Q: The target is a carrier domain-containing protein, with this sequence: MPVRLRIIAAIKQIADEQKVKLPPLTDELTLHETGFDSLAFAILVARLEDDLGVDPFTLSEDVTFPNTIGDFIRAYENVPA

The binder is a nanobody, numbered sequentially along its chain, and starts as: QVQLVESGGGLVQAGDSLTLSCAASGRTSGTIAMGWFRQHPGKEREFVASIFLRGGSTYYADSVKGRFTISRDDVKNMVYLQMNSLKPEDTAVYYCAASLLGFGYGDPYWYAYWGQGTQVTVSS

Predicted starting complex, target first:
């Protein structure tokens, strides 16, 4: 299954658990607009690390931060194998 | 769950120094960054300083650079804010915050845990 589809499935799963009604998950949707708080995103990143074996965010102190769902997904797609 | 308790606030005169402390307890092993924010009356919380716990990198708001220093003690699970050359404009409630993510060190949105705040008042 493509990494993008696995990430979208995880977001929907957490939204169900957190009782968050998701807007359409377009690449231009900002992370704030999802309705998740920072704890929900921390849970998401932890689950994706378990599922995908990578964590592109917590190992970097780079000031380039994801702003949109597209940015978030691309961070995982760009990790070298 | 991380619990944060600030201390060390008080009333001081302009030019004085003050050290704020933040005691972290609970499940602290997942914390990536710690920060200090402050809130002036009627304003949104604004960034003061942050420290990344793994690499020790620090960041400061321009208004406090050269006067404030953030530091940490891993053994005690403490984070400190040394405030020198205090000005009346530094009067605010100061909050300690913890982030489980390396996103946006200066954006309060990315900090999941917050202390209750400690008042700092700097009289002229």
């Amino acid at each position: 299954m493509p990494v993008r589809l696995r990430i979208i499935a995880a977001i929907k799963q957490i939204a169900d658990e957190q009782k968050v009604k998701l807007p359409p998950l377009t690449d231009e949707l900002t992370l704030h607009e999802t309705g998740f708080d920072s704890l929900a995103f921390a849970i998401l990143v932890a689950r994706l690390e378990d599922d995908l074996g990578v964590d592109p965010f917590t190992l970097s102190e780079d000031v380039t931060f994801p702003n949109t769902i597209g940015d978030f997904i691309r961070a995982y797609e760009n990790v070298p194998a | 769950q991380v619990q944060l308790v600030e201390s060390g606030g008080g009333l001081v005169q302009a030019g004085d120094s003050l050290t704020l402390s933040c005691a972290a307890s609970g499940r602290t092993s997942g914390t990536i960054a710690m920060g200090w924010f402050r809130q002036h009356p009627g304003k949104e919380r604004e960034f003061v300083a942050s420290i990344f716990l793994r690499g020790g990198s620090t960041y400061y708001a321009d208004s406090v650079k050269g006067r404030f220093t953030i530091s940490r003690d891993d053994v005690k699970n403490m984070v400190y804010l040394q405030m020198n050359s205090l000005k009346p404009e530094d009067t605010a409630v100061y909050y300690c915050a913890a982030s489980l993510l390396g996103f946006g060190y200066g954006d309060p949105y990315w900090y999941a845990y917050w202390g209750q705040g400690t008042q700092v008042t700097v009289s002229s």

Where do they meet?

A: The target offers a largely hydrophobic site, including helical Leu31, Phe41, Ala42, Val45 and Phe72 and loop residues Phe57, Thr58, Glu61, Phe65 and Pro66. The binder engages it mainly through CDR3, helped by CDR1 and CDR2. All structures and binding changes here come from a prediction model, not from measurement.

Q: The first trial is Ile32→Gln/Phe103→Leu in the binder. Does it favour or disfavour binding?

A: It is predicted to disfavour binding strongly. Ile32 in CDR1 lies against target Thr58, and Phe103 in CDR3 against target Phe57 and Pro66. The variant has no reliable placement, and neither replacement can be blamed alone. The starting design remains the template, meaning the best so far.

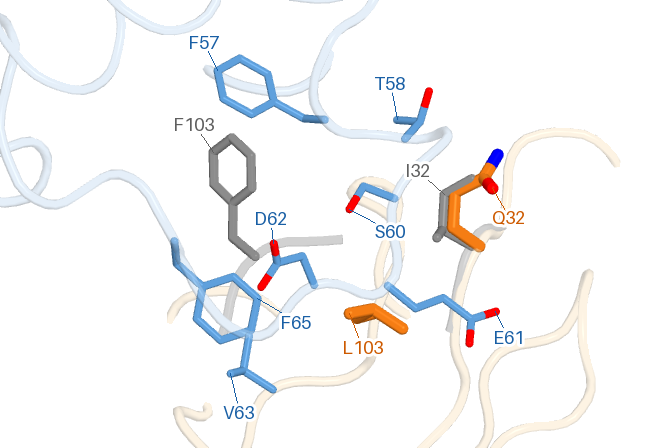
Ile32→Gln/Phe103→Leu laid onto the earlier pose near target Phe57, Thr58 and Phe65, with old side chains gray, new ones orange and target residues blue. In every panel, a dashed line is a polar contact in that particular model; the text goes by what most predictions agree on, which may be fewer bonds.

Q: Does Tyr105→Pro, in CDR3, weaken or strengthen the association?

A: It strengthens the predicted association and joins the template. Both residues pack on target Phe65, but proline may also steady the loop. Binder Tyr59 now reaches target Phe65 and binder Phe103 reaches target Phe41, although hydrogen bonds from binder Gly55 and Ser57 to target Glu61 disappear.

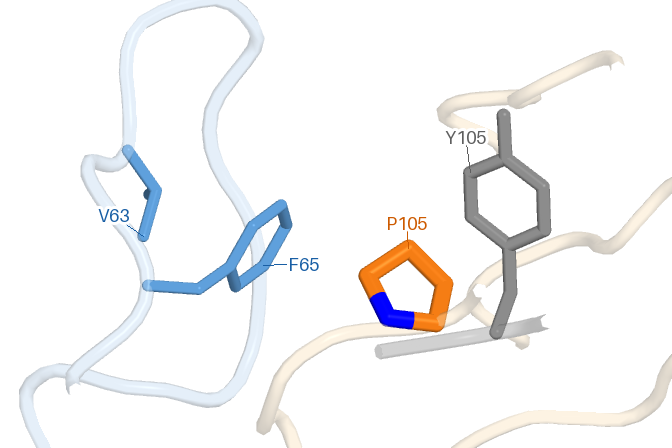
Tyr105→Pro beside target Val63 and Phe65.

Q: Would you expect Phe52→Arg, in CDR2, to loosen the binder's hold?

A: No, the modelled hold tightens, so Arg52 is carried forward. Phenylalanine rests on target Phe65 in the template, whereas arginine only grazes target Phe57 and Phe65. Binder Tyr109 picks up target Asp37, but binder Leu101 and Phe103 lose some packing, so the contacts do not explain the gain.

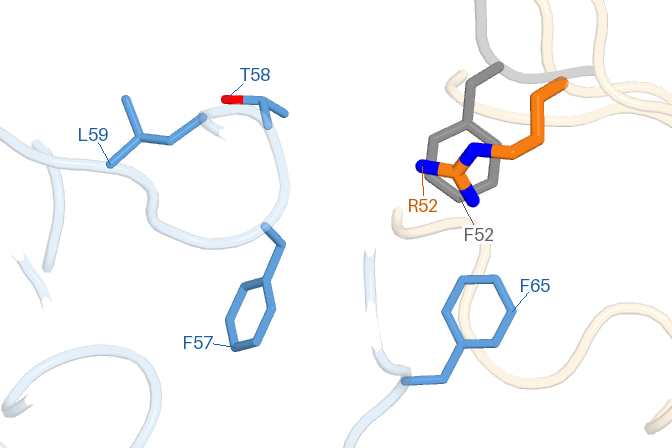
Phe52→Arg near target Phe57, Thr58 and Phe65.

Q: Would Leu101→Ile, in CDR3, be worth keeping?

A: Not especially; predicted binding barely changes, and leucine stays. It covers target Phe41, Ala42 and Val45, while isoleucine retains only Val45. New contacts from binder Arg52 to target Val63 and binder Phe103 to target Phe72 may compensate.

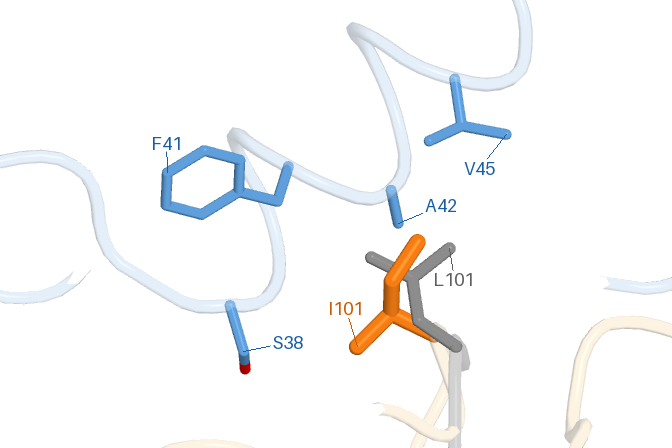
Leu101→Ile beside target Phe41, Ala42 and Val45.

Q: True or false: Leu101→Met would outperform the template.

A: False, it is predicted to underperform. Methionine touches the same target Phe41, Ala42 and Val45, so the contacts give no reason. Its flexible chain may cost more to hold still than branched leucine or isoleucine.

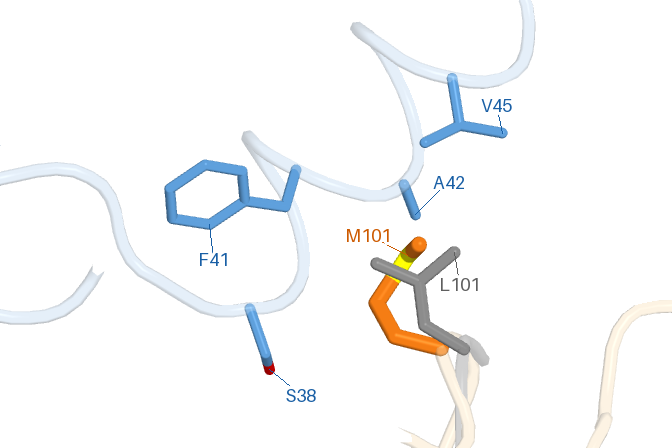
Leu101→Met beside target Phe41, Ala42 and Val45.

Q: Is the effect of Phe103→Trp on affinity positive, negative or null?

A: Essentially null in the prediction, so phenylalanine stays. Tryptophan keeps target Phe57 and Pro66 and adds Leu31, Val45, Phe65 and Phe72. The pocket appears to accept a larger aromatic ring without rewarding it.

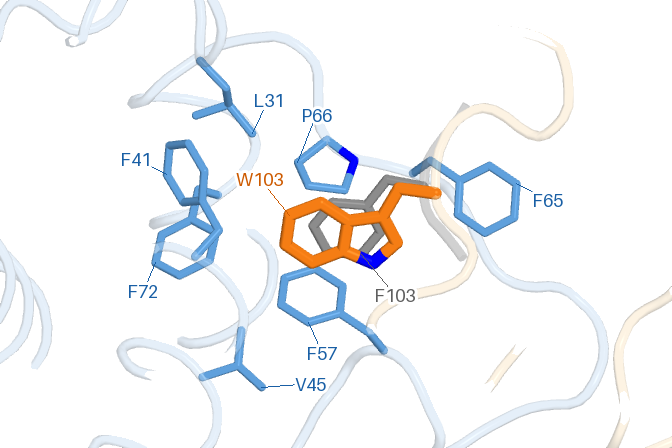
Phe103→Trp among target Leu31, Val45, Phe57, Phe65, Pro66 and Phe72.

Q: Does Gly104→Ser/Gly106→Tyr, in CDR3, favour or disfavour binding?

A: It favours predicted binding, and both enter the template. Ser104 packs on target Phe65, which glycine only skims; position 106 makes no lasting contact either way. Binder Ser57 regains its hydrogen bond to target Glu61, and binder Leu101 and Phe103 recover target Ser38 and Phe41, respectively. Replacing glycines may restrain the loop, but this trial cannot divide the credit.

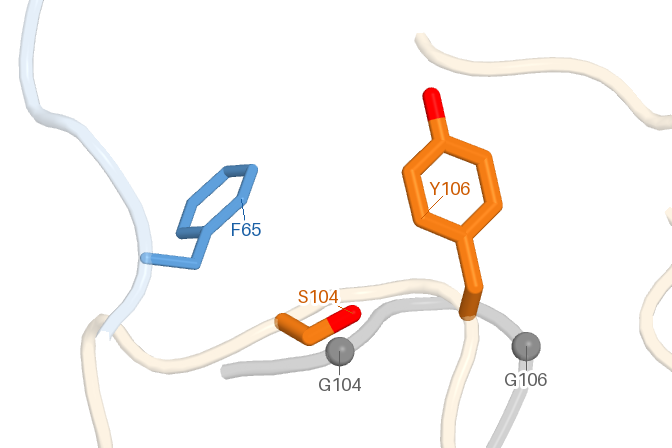
Gly104→Ser/Gly106→Tyr near target Phe65.

Q: Does Ile32→Val/Tyr111→Ala weaken or strengthen the association?

A: It greatly weakens the modelled association. Shorter Val32 scarcely reaches target Thr58, while CDR3 position 111 only brushes target Ser38 before and after. Binder Arg52 gains a hydrogen bond to the target's Thr58 backbone, but binder Ser57 and Tyr109 lose target Glu61 and Asp37, respectively. Either replacement could be responsible.

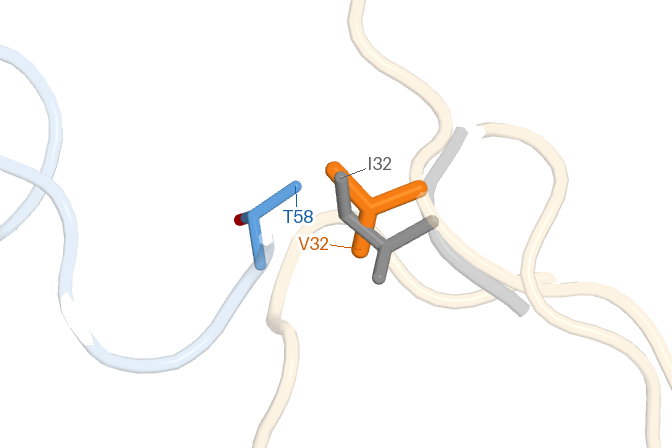
Ile32→Val beside target Thr58.

Q: Would you expect Phe103→Arg to loosen the hold?

A: Yes, the predicted hold loosens sharply. In the current template, the ring nestles among target Leu31, Phe41, Phe57, Pro66 and Phe72. With arginine, the model finds no dependable binding arrangement, plausibly because burying a charge among these nonpolar residues is costly.

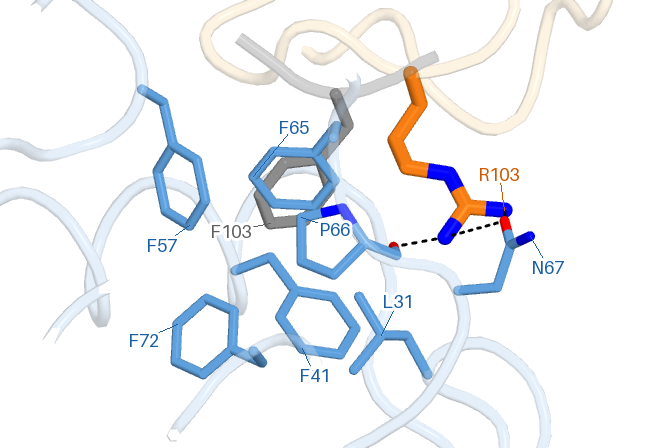
Phe103→Arg near target Leu31, Phe41, Phe57, Pro66 and Phe72.

Q: Would Ser104→Phe be worth keeping?

A: No, computed binding declines. Phenylalanine extends serine's contact with target Phe65 to Pro66 and Asn67, yet binder Tyr59, Leu101 and Phe103 each lose a packing partner. The bulky ring may gain its contacts by displacing its neighbours.

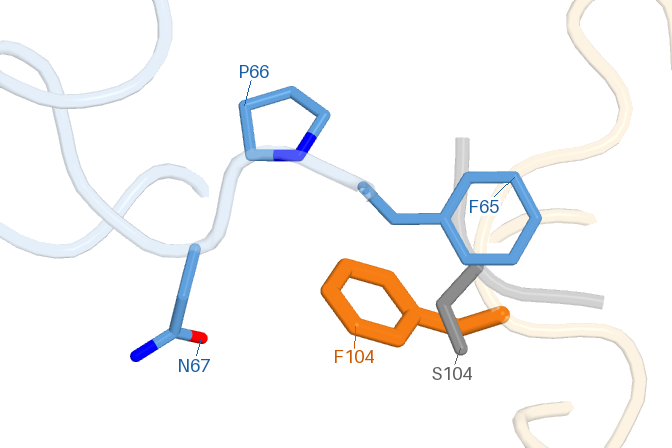
Ser104→Phe beside target Phe65, Pro66 and Asn67.

Q: True or false: Phe103→Val would outperform the template.

A: False, it is expected to fall far short. Valine gives up the ring's pocket contacts and packs only on target Phe65. Binder Arg52 forms a salt bridge with target Glu61, which does not rescue the design. Valine is hydrophobic but probably too small to fill the pocket.

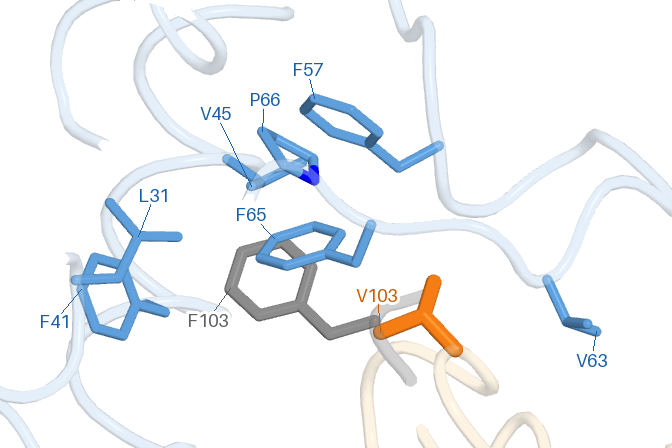
Phe103→Val near target Leu31, Phe41, Phe57, Phe65 and Pro66.

Q: Is the effect of Ser104→Gly/Pro105→Tyr on affinity positive, negative or null?

A: Strongly negative, as predicted by the model. Gly104 hardly meets target Phe65, while Tyr105 packs there as proline does. Binder Phe103 and Tyr106 also gain target Phe65, but Phe103 loses target Phe41 and Phe72. The pair may let the loop slip partly out of the pocket.

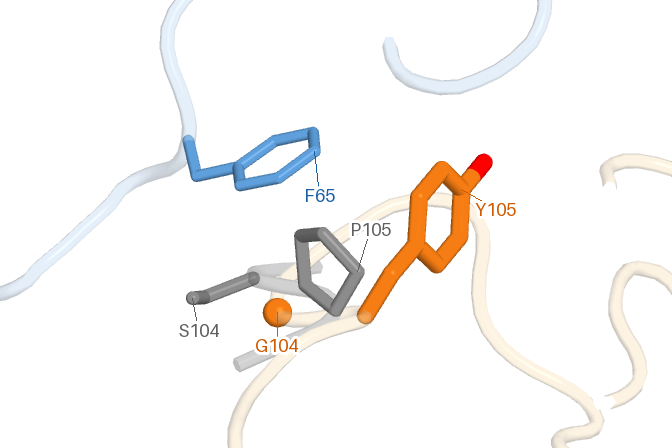
Ser104→Gly/Pro105→Tyr beside target Phe65.

Q: Does Ala112→Leu, in CDR3, favour or disfavour binding?

A: It does neither in the prediction, so alanine stays. Both side chains lie against target Leu39, and the extra bulk finds no new partner.

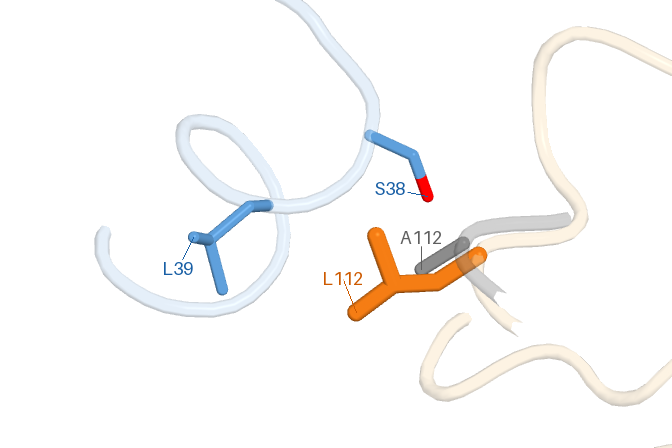
Ala112→Leu beside target Ser38 and Leu39.

Q: Does Leu100→Lys, in CDR3, weaken or strengthen the association?

A: It weakens the predicted association severely. Leucine packs on target Ala42, whereas lysine keeps no consistent contact. Its charged tip probably prefers water to this nonpolar helix surface.

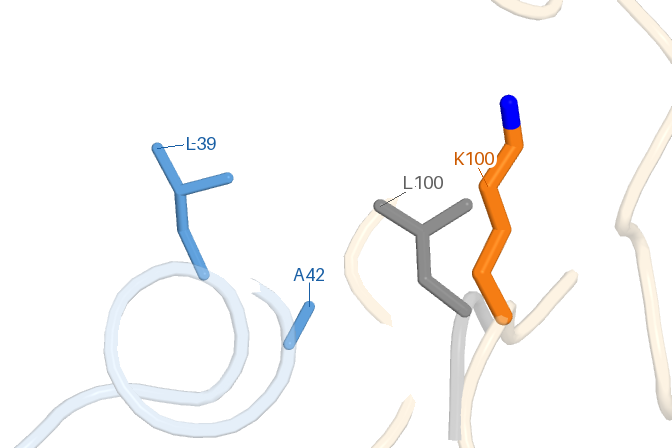
Leu100→Lys near target Leu39 and Ala42.

Q: Would you expect Ile32→Gly to loosen the hold?

A: Yes, the modelled hold loosens greatly. Removing the side chain ends its packing on target Thr58. Binder Arg54 takes up that contact, but binder Ser57, Leu101 and Phe103 each lose one. Isoleucine's bulk may help seat the neighbouring loops.

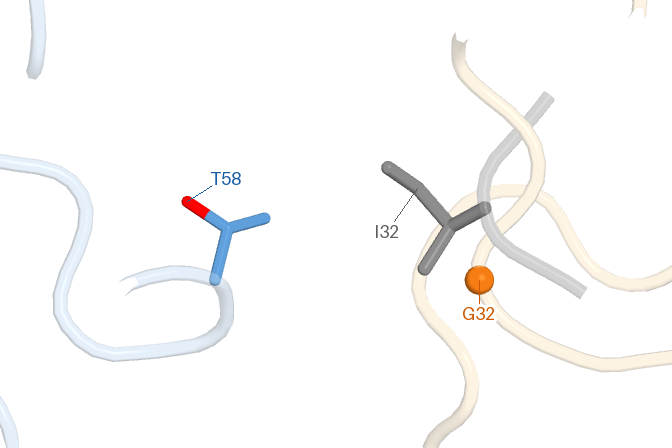
Ile32→Gly beside target Thr58.

Q: Would Trp110→Thr, in CDR3, be worth keeping?

A: No, predicted binding drops steeply. Tryptophan spans target Leu31, His32, Ser38 and Phe41, and the threonine variant cannot be placed with confidence. A small polar side chain probably cannot stand in for that broad ring.

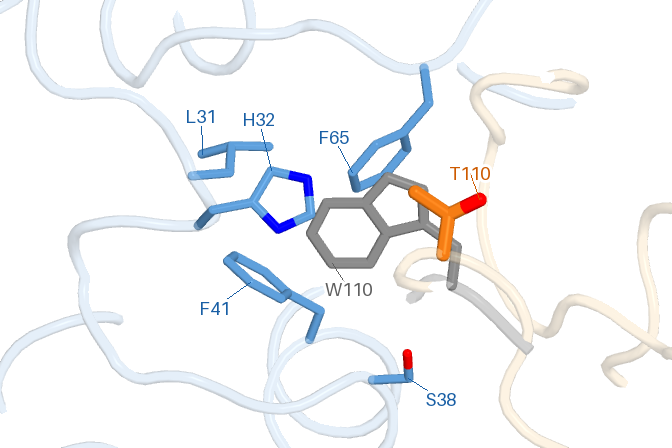
Trp110→Thr near target Leu31, His32, Ser38 and Phe41.

Q: True or false: Pro105→Ser would outperform the template.

A: False, it is predicted to do far worse. Serine loses proline's steady contact with target Phe65, and binder Tyr59 and Tyr109 lose target Phe65 and Asp37, respectively. Proline seems to supply both packing and backbone restraint; tyrosine offers only the packing, and serine neither.

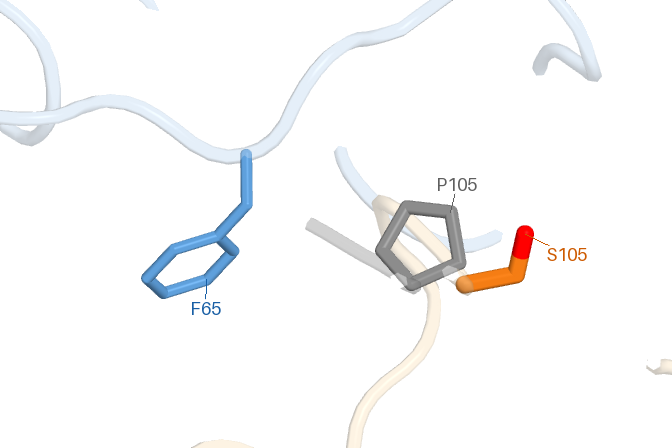
Pro105→Ser beside target Phe65.

Q: Is the effect of Ser104→Gly alone on affinity positive, negative or null?

A: The computed effect is strongly negative. Packing on target Phe65 fades to a glancing touch. Binder Arg52 loses the template's hydrogen bond to the target's Phe57 backbone, and binder Tyr59 and Leu101 lose packing. Since Tyr106 is still present, this isolates Ser104 as important and suggests that Tyr106 alone cannot account for their joint gain.

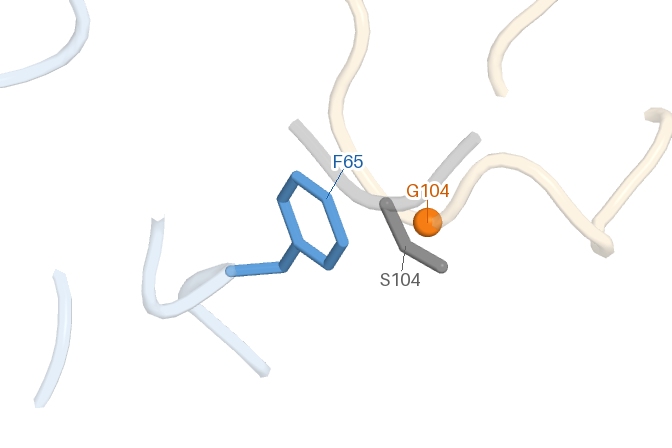
Ser104→Gly beside target Phe65.

Q: Which design is best overall?

A: The template carrying Phe52→Arg/Gly104→Ser/Tyr105→Pro/Gly106→Tyr, which is predicted to bind far better than the start, with a confidently modelled interface. Its sequence is: QVQLVESGGGLVQAGDSLTLSCAASGRTSGTIAMGWFRQHPGKEREFVASIRLRGGSTYYADSVKGRFTISRDDVKNMVYLQMNSLKPEDTAVYYCAASLLGFSPYDPYWYAYWGQGTQVTVSS

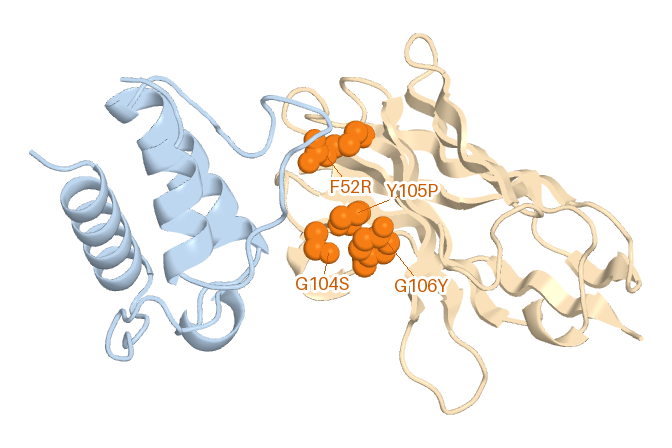
The final complex, with the target pale blue, the binder pale orange and side chains that differ from the start as orange spheres.

Q: What does this target want from a binder?

A: The predictions favour large aromatics at two CDR3 positions. Binder Phe103, or tryptophan in its place, fills the pocket around target Phe57, Pro66 and Phe72, while binder Trp110 covers target Leu31, His32, Ser38 and Phe41. Branched hydrophobic side chains suit the surrounding surface: binder Leu100 and Leu101 on the target helix bearing Ala42, and binder Ile32 on target Thr58.

Beside target Phe65, they favour a compact, probably restrained loop with binder Ser104 and Pro105. Binder Arg52 is preferred over phenylalanine and ends up hydrogen bonded to the target's Phe57 backbone.

They argue against positive charge at binder positions 100 and 103, small side chains at 32, 103 and 110, methionine at 101, glycine or phenylalanine at 104, and serine or tyrosine at 105. Extra bulk at 103 or 112 brings no predicted gain, so touching more of the target is not enough by itself.